Side chains at the interface of an antibody and a ubiquitin-like domain

The target is a ubiquitin-like domain-containing protein, or possibly just one domain of it. The site lies mainly across its strands and loops, where hydrophobic, polar and charged side chains sit close together.

The target sequence is: MAEVYVVRVTVGNNVQKETKDVPSTETLRTTLENANIDYTRGITTLDGSSLKAGDMDKTYAELGITGRTFLLNVVKADNA

The binder is an antibody Fv, which starts as: VH: EVQLVESGGNLVQPGGSLRLSCEVSGFTFSGSFMSWVRQAPGQGLEWLSIIQFIGSTNYAESVKDRFTISRPDSKNTLYLQMNSLRAEDTGTYFCARDNIDDGIFPDVWGQGTTVTVSS VL: DIQMTQSPSSLSASVGDRVTITCQASQDVLFFVNWYQQKPGKAPKLLIYGAKTLHTGVSSKFSGSGSGTHFTLTISSLQPEDIATYYCQQGLLQPFSFGGGTKVEIK

Backbone model:
């Protein structure tokens, strides 16, 4: 049932970002790794929402993402 | 020319319901995120809700579970269904188109429609 | 939630003055800060997005700067048509919060 489609993703952090087209079958973790984003610091967000547990290993298709999305690792969101 | 026109604002009693509409023109509706923002009289702007391409939605905590954003793709219309209205929901409600090319941000706003919740 | 603290809350300046409004984010928002102008009885109007980028059709008298947690909007020469309330907004994390606004008047 799931067809492979293209997602345009902006992936990055406050130091670097890039916009690339990825297959809908790619996981969020793979996108971050291919862009050399250290996601072990801060929090990873998708279109401004923090990821739920396990979402890092889900594909864009499994998350229902089509078209354009923003996958950004940001400095720790709590306790400034 | 990009245009957003809100309607449906009215005087309602606490606990009542109201549906706001936002007619869009001059751009590809399905290619944009859409948001609702409100402003209480004499106060600042409050982000309320966003809807993405495939109907993914998010809400500010103050309206979650009471308000529903929707965008039937066969119409160029954004809706905000407001249930269980409270006095603090009084204000002007703006719809906005979110630009998504270089961030997510309201780049075009409607004129607003006024909701008054009063007993 | 990210708080956006604007200062000052209001200001009065003379025609021709350079005006600077600041916005402080409670955490790093990278470059994702937008600035809006709202005249009385009107909808907000986008001026600047991405901290520094002037929106199409907006006068170059407006400029933005900053990254991380500290951001500024500058009006190079204040004129009567610039009487408005100005808002910053962060666009990094939902809820995409606004600052409290800065009311600008001419004395």
């Amino acid at each position: 049932m799931a067809e492979v489609y293209v997602v345009r993703v902006t992936v990055g952090n406050n130091v670097q970002k890039e916009t690339k087209d990825v297959p809908s079958t790619e996981t969020l973790r793979t996108t971050l790794e291919n862009a050399n984003i250290d996601y072990t610091r801060g929090i990873t967000t998708l279109d401004g929402s923090s990821l739920k547990a396990g979402d890092m290993d889900k594909t864009y298709a499994e998350l229902g993402i089509t078209g354009r999305t923003f996958l950004l690792n940001v400095v720790k969101a709590d306790n400034a | 020319e990009v245009q957003l026109v809100e309607s449906g604002g009215n005087l309602v009693q606490p606990g009542g319901s109201l549906r706001l509409s936002c007619e869009v023109s001059g751009f590809t509706f399905s290619g944009s995120f859409m948001s609702w923002v409100r402003q209480a009289p004499g106060q600042g702007l409050e982000w309320l809700s966003i809807i993405q391409f495939i109907g993914s939605t998010n809400y500010a905590e103050s309206v979650k579970d009471r308000f529903t954003i929707s965008r039937p793709d066969s119409k160029n219309t954004l809706y905000l269904q407001m249930n269980s209205l409270r006095a603090e929901d009084t204000g002007t409600y703006f719809c906005a188109r979110d630009n998504i090319d270089d961030g997510i941000f309201p780049d075009v706003w409607g004129q607003g429609t006024t909701v008054t919740v009063s007993s | 939630d990210i708080q956006m603290t604007q200062s000052p809350s209001s200001l009065s300046a003379s025609v021709g003055d350079r005006v600077t409004i600041t916005c402080q984010a409670s955490q790093d928002v990278l470059f994702f800060v937008n600035w809006y102008q709202q005249k009385p009885g009107k909808a907000p109007k986008l001026l600047i997005y991405g901290a520094k980028t002037l929106h199409t059709g907006v006068s170059s008298k407006f400029s933005g700067s900053g990254s991380g947690t500290h951001f500024t909007l500058t009006i190079s020469s204040l004129q009567p048509e610039d009487i408005a309330t100005y808002y910053c907004q962060q666009g990094l994390l939902q809820p995409f919060s606004f600052g409290g606004g800065t009311k600008v008047e001419i004395k």

Binder residues carry HC or LC for heavy or light chain, and all others belong to the target. Numbering runs sequentially along each chain. Structures and binding effects alike are computed, not measured, and may be mistaken. Each variant is compared with the working design, the best one so far.

LC Asp28, in CDR-L1, hydrogen-bonds to Asn14. Does LC Asp28→Asn strengthen or weaken the complex? It is predicted to weaken it. The amide only grazes Asn14, which suggests that the carboxylate is the better hydrogen-bond acceptor here.

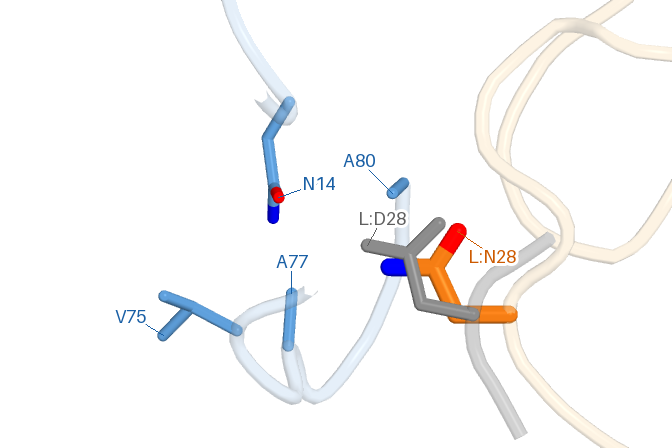
LC Asp28→Asn near Asn14, Val75, Ala77 and Ala80, with the old side chain gray, the new one orange and target residues blue. Each close-up shows one of several predicted models, with close polar atoms joined by dashes; only those that persist from model to model count as bonds in the text.

In CDR-H3, the backbone of HC Asp101 hydrogen-bonds to Arg68, and HC Gly103 brushes Phe70. Suppose HC Asp101→Glu and HC Gly103→Val were present. Would this be a poorer binder? No, it is predicted to be about as good, and the working design stands. Both contacts persist, probably because a backbone bond can survive a longer side chain and the valine hardly engages Phe70.

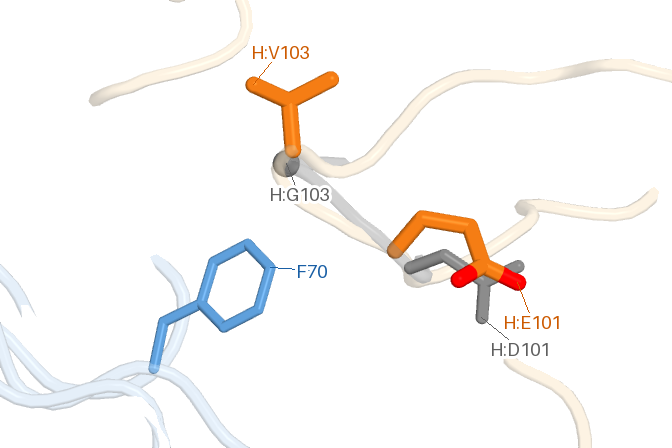
HC Asp101→Glu and HC Gly103→Val, shown with Phe70.

LC Phe32, in CDR-L1, rests against Leu72. True or false: LC Phe32→His would cost some binding. False; predicted binding is retained, though with no gain to keep. The smaller, more polar ring only skims Leu72, so close packing there seems dispensable at this stage.

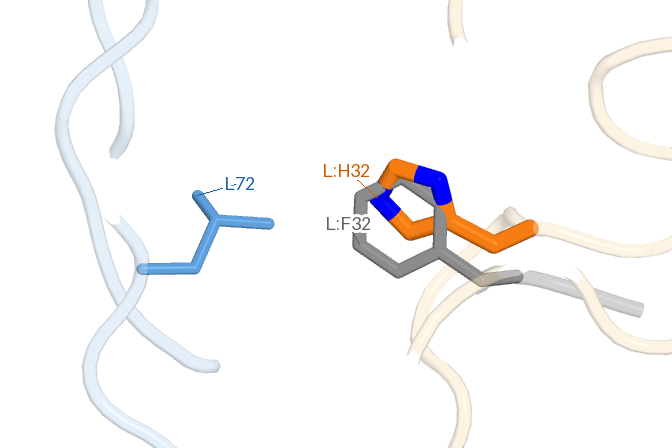
LC Phe32→His beside Leu72.

LC Leu92, in CDR-L3, leans on Val74. If LC Leu92→Val were the only difference, would binding remain the same? Yes, roughly, in the prediction, so leucine stays. Valine makes glancing contact with Thr45, Gly48 and Val74, while LC Leu93 loses its packing against Thr45. A smaller hydrophobic group apparently suffices.

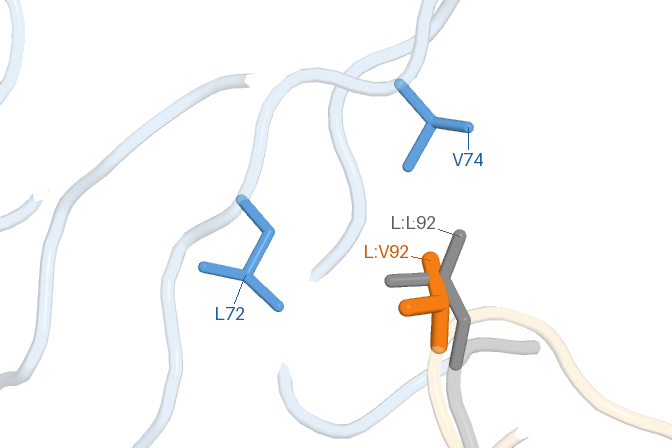
LC Leu92→Val with Leu72 and Val74.

In the same loop, LC Phe96 lies against Gly48. Is LC Phe96→Val harmful or helpful? Neither; it is computed to be roughly neutral and is not adopted. Valine has no lasting contact with the target, implying that the ring contributes little.

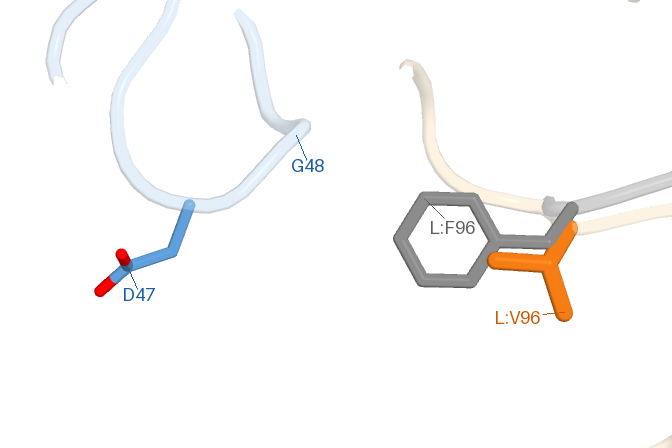
LC Phe96→Val near Asp47 and Gly48.

Return to LC Leu92 and its contact with Val74. Does LC Leu92→Arg strengthen or weaken the complex? It weakens it greatly, by prediction. The binder can no longer be placed reliably, so there are no contacts to read. A long, charged side chain plausibly fits badly against this hydrophobic spot.

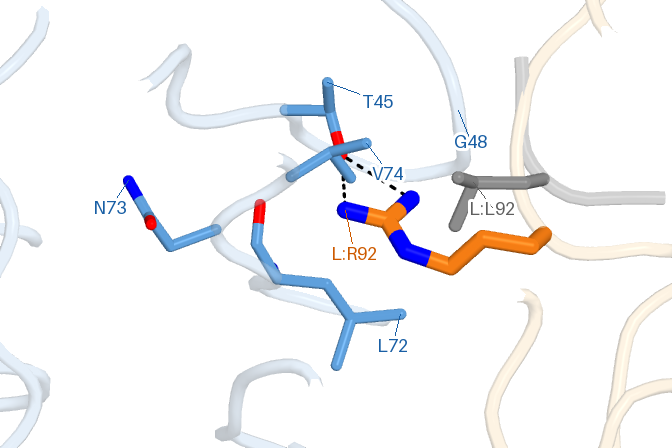
LC Leu92→Arg amid Thr45, Gly48, Leu72, Asn73 and Val74.

HC Asp101 has its backbone bond to Arg68, while LC Gln27, in CDR-L1, has no regular partner. Suppose we make HC Asp101→Ser and LC Gln27→Ser. Is the binder poorer? Yes, a poorer one is expected, and its position on the target becomes uncertain. Removing a negative charge near Arg68 could be responsible, since the variant with glutamate held up, but the two mutations cannot be separated.

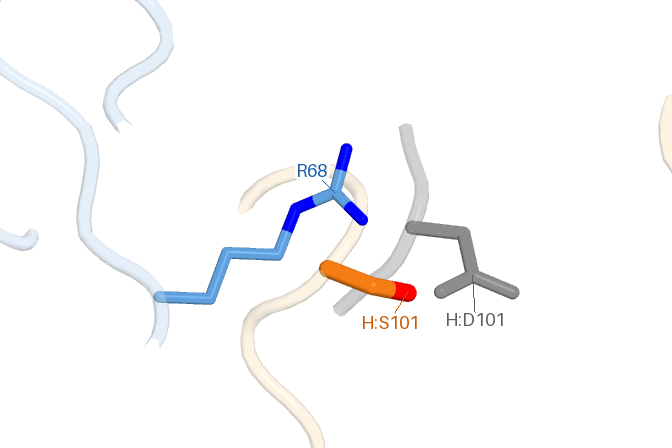
HC Asp101→Ser beside Arg68.

HC Ile104, in CDR-H3, sits against Asp47 and Phe70. True or false: HC Ile104→Val would cost some binding. True, predicted binding falls. Valine keeps Phe70 but loses Asp47, so the extra carbon of isoleucine probably provides the reach to span both.

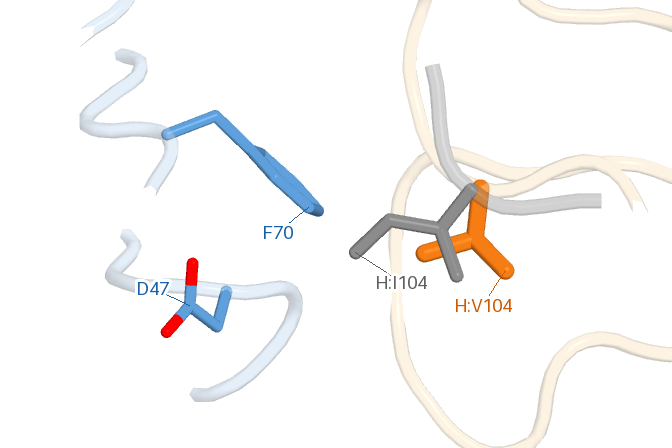
HC Ile104→Val with Asp47 and Phe70.

HC Ile54, in CDR-H2, touches Gly64. With HC Ile54→Leu as the only difference, would binding remain the same? Yes, it is modelled as much the same, and isoleucine remains. Leucine covers Gly64 too, so the branching seems unimportant.

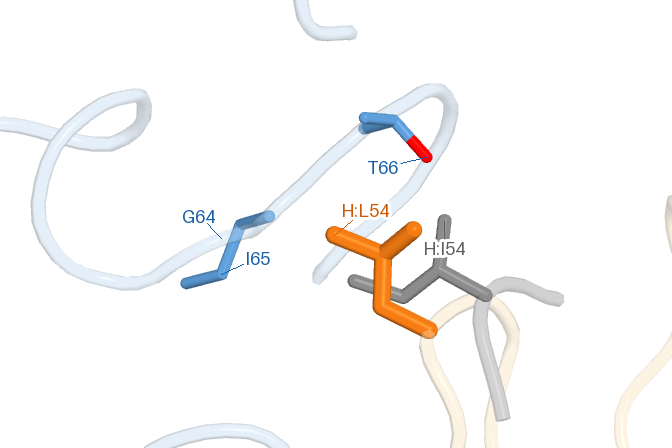
HC Ile54→Leu alongside Gly64, Ile65 and Thr66.

LC Leu93, in CDR-L3, nestles against Thr45. Is LC Leu93→Gln harmful or helpful? Very harmful, the prediction says, and no trustworthy arrangement of the complex emerges. Perhaps a polar amide is costly where leucine was sheltered, or perhaps it unsettles the loop.

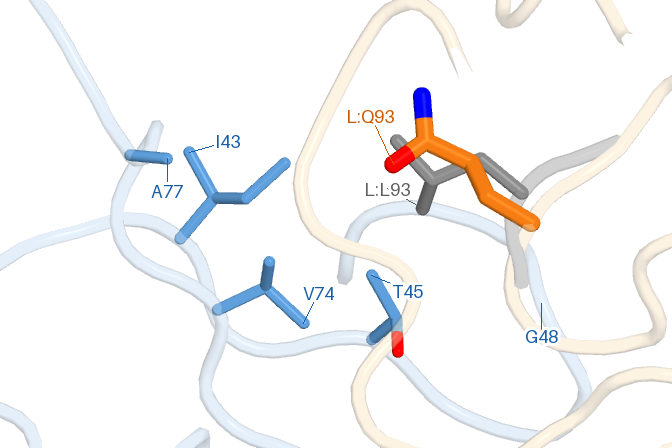
LC Leu93→Gln among Ile43, Thr45, Gly48, Val74 and Ala77.

HC Ile100, in CDR-H3, presses against Arg68. Does HC Ile100→Thr strengthen or weaken the complex? It is predicted to strengthen it, and this becomes the working design. Threonine keeps the packing, and its backbone now hydrogen-bonds to Arg68. A smaller, more polar side chain may let the arginine approach the main chain.

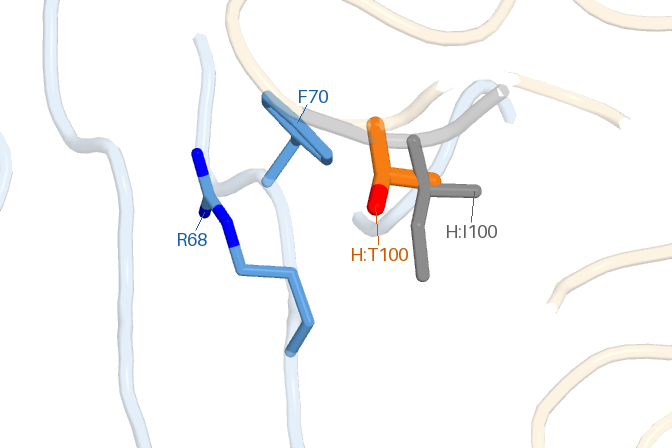
HC Ile100→Thr with Arg68 and Phe70.

LC Leu92 still lies against Val74. Suppose LC Leu92→Tyr were present. Would the binder be poorer? Yes, far poorer in the computation, with no dependable placement on the target. Valine is tolerated while arginine and tyrosine are not, which points to limited room, a dislike of polar groups, or both.

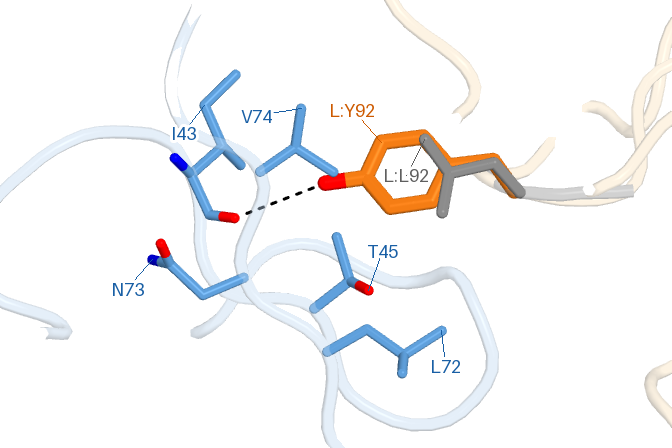
LC Leu92→Tyr amid Ile43, Thr45, Leu72, Asn73 and Val74.

LC Phe31, in CDR-L1, lies along Lys17. True or false: LC Phe31→Asp would cost some binding. False; predicted binding rises, and the mutation joins the working design. Aspartate forms a salt bridge with Lys17, and LC Phe32 gains packing against Lys17 and Phe70. The lysine seems better served by an opposite charge, with the neighboring ring covering its hydrocarbon stem.

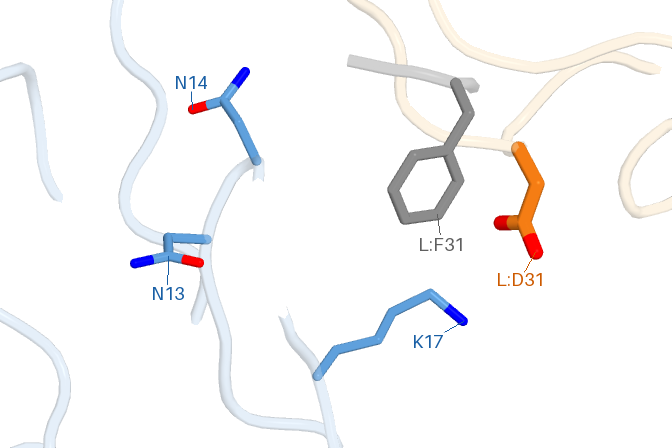
LC Phe31→Asp near Asn13, Asn14 and Lys17.

HC Asp102, in CDR-H3, just reaches Phe70, and LC Leu92 contacts Val74. If HC Asp102→Glu and LC Leu92→Val were the only differences, would binding remain the same? No, it is expected to increase, and both are carried forward. Glutamate still only brushes Phe70, and valine holds on to Val74. LC Leu30 gains contact with Asn13, while LC Asp28 loses its hydrogen bond to Asn14 and LC Leu93 its packing with Thr45. These shifts do not explain the gain. Valine alone was neutral in an earlier design and glutamate is untested alone, so neither can claim the credit.

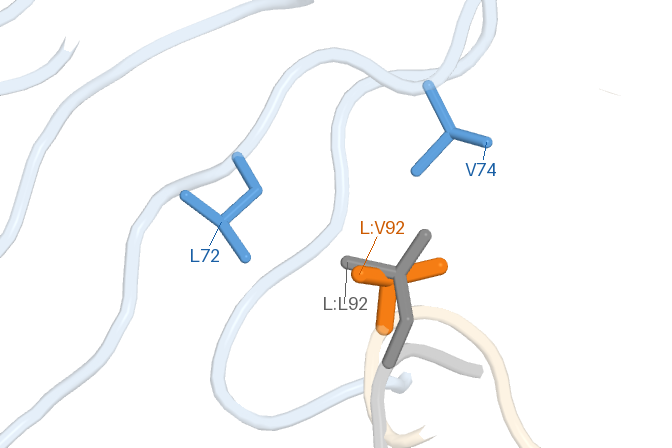
LC Leu92→Val shown against Leu72 and Val74.

LC Leu30, in CDR-L1, touches Asn13, Asn14 and Lys17. LC Gln94, in CDR-L3, rests on Gly48 and hydrogen-bonds to Ser49 and to the backbones of Asp47 and Gly48. Are LC Leu30→Ile and LC Gln94→Glu together harmful or helpful? They are predicted to be severely harmful. Isoleucine keeps the old contacts and adds Leu72, while glutamate holds Gly48 and Ser49 but loses the bond to Asp47. Despite new heavy-chain contacts, packing against Asp47, Phe70 and Val74 is lost elsewhere. The missing bond is a suspect, though this pair alone cannot settle it.

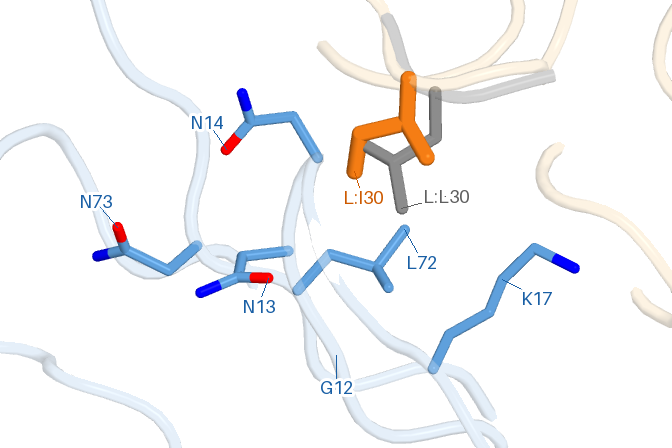
LC Leu30→Ile with Gly12, Asn13, Asn14, Lys17, Leu72 and Asn73.

Now take LC Gln94 by itself, with those bonds to Asp47, Gly48 and Ser49. Does LC Gln94→Glu strengthen or weaken the complex? It weakens it sharply in the model, enough to account for the previous result. The Asp47 bond disappears again, as does the packing of LC Phe32 against Phe70 and LC Val92 against Val74. Gains that include a salt bridge from HC Asp101 to Arg68 do not compensate. The likely reason is that glutamine can donate a hydrogen bond to a backbone carbonyl, whereas charged glutamate cannot, and may also be repelled by Asp47.

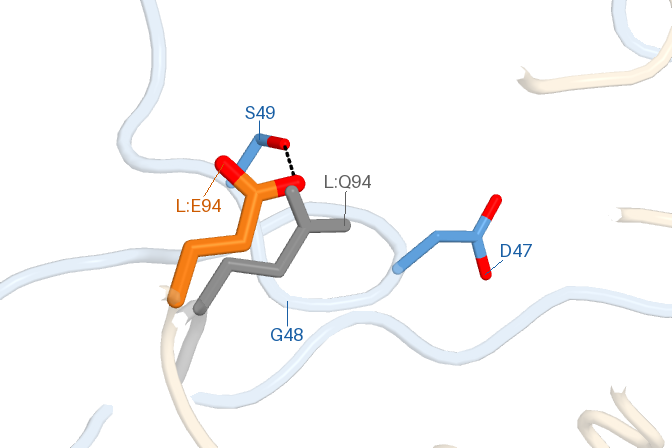
LC Gln94→Glu beside Asp47, Gly48 and Ser49.

In CDR-H2, HC Ile54 meets Gly64, and HC Thr57 makes no consistent contact. Suppose HC Ile54→Ser and HC Thr57→Ile were present. Would the binder be poorer? No, it is predicted to be about as good, and the working design is unchanged. Neither new residue engages the target steadily, suggesting that the Gly64 contact matters little.

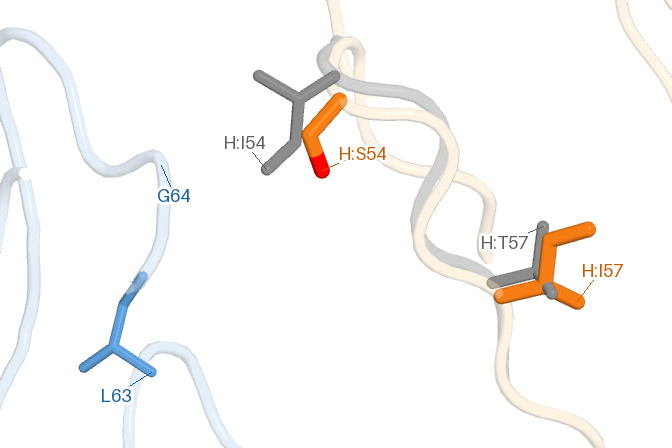
HC Ile54→Ser and HC Thr57→Ile near Leu63 and Gly64.

The best design overall carries HC Ile100→Thr, HC Asp102→Glu, LC Phe31→Asp and LC Leu92→Val. It is predicted to bind far better than the starting antibody, with a confidently modelled interface.

Its sequence is: VH: EVQLVESGGNLVQPGGSLRLSCEVSGFTFSGSFMSWVRQAPGQGLEWLSIIQFIGSTNYAESVKDRFTISRPDSKNTLYLQMNSLRAEDTGTYFCARDNTDEGIFPDVWGQGTTVTVSS VL: DIQMTQSPSSLSASVGDRVTITCQASQDVLDFVNWYQQKPGKAPKLLIYGAKTLHTGVSSKFSGSGSGTHFTLTISSLQPEDIATYYCQQGVLQPFSFGGGTKVEIK

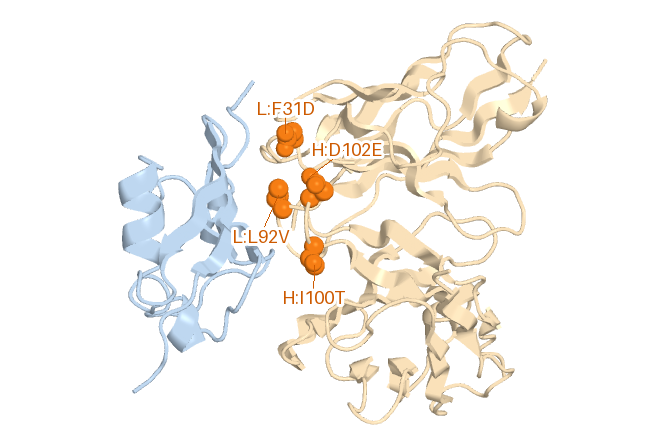
The whole final complex, with the target pale blue, the binder pale orange and the side chains that differ from the start as orange spheres.

So what does this target want? The predictions favor glutamine at LC 94 to bond with the loop from Asp47 to Ser49, aspartate at LC 31 to pair with Lys17, and isoleucine at HC 104 to span Asp47 and Phe70. They favor a compact hydrophobic residue at LC 92 against Val74, and leucine at LC 93, even though its Thr45 contact comes and goes. Near Asn14 they prefer aspartate to asparagine at LC 28. Near Arg68 they prefer threonine to isoleucine at HC 100 and, less certainly, an acid at HC 101. HC 54, LC 32 and LC 96 appear more forgiving.

The same predictions argue against shortening HC 104, and most strongly against large polar or charged side chains at LC 92, glutamine at LC 93, and a negative charge at LC 94.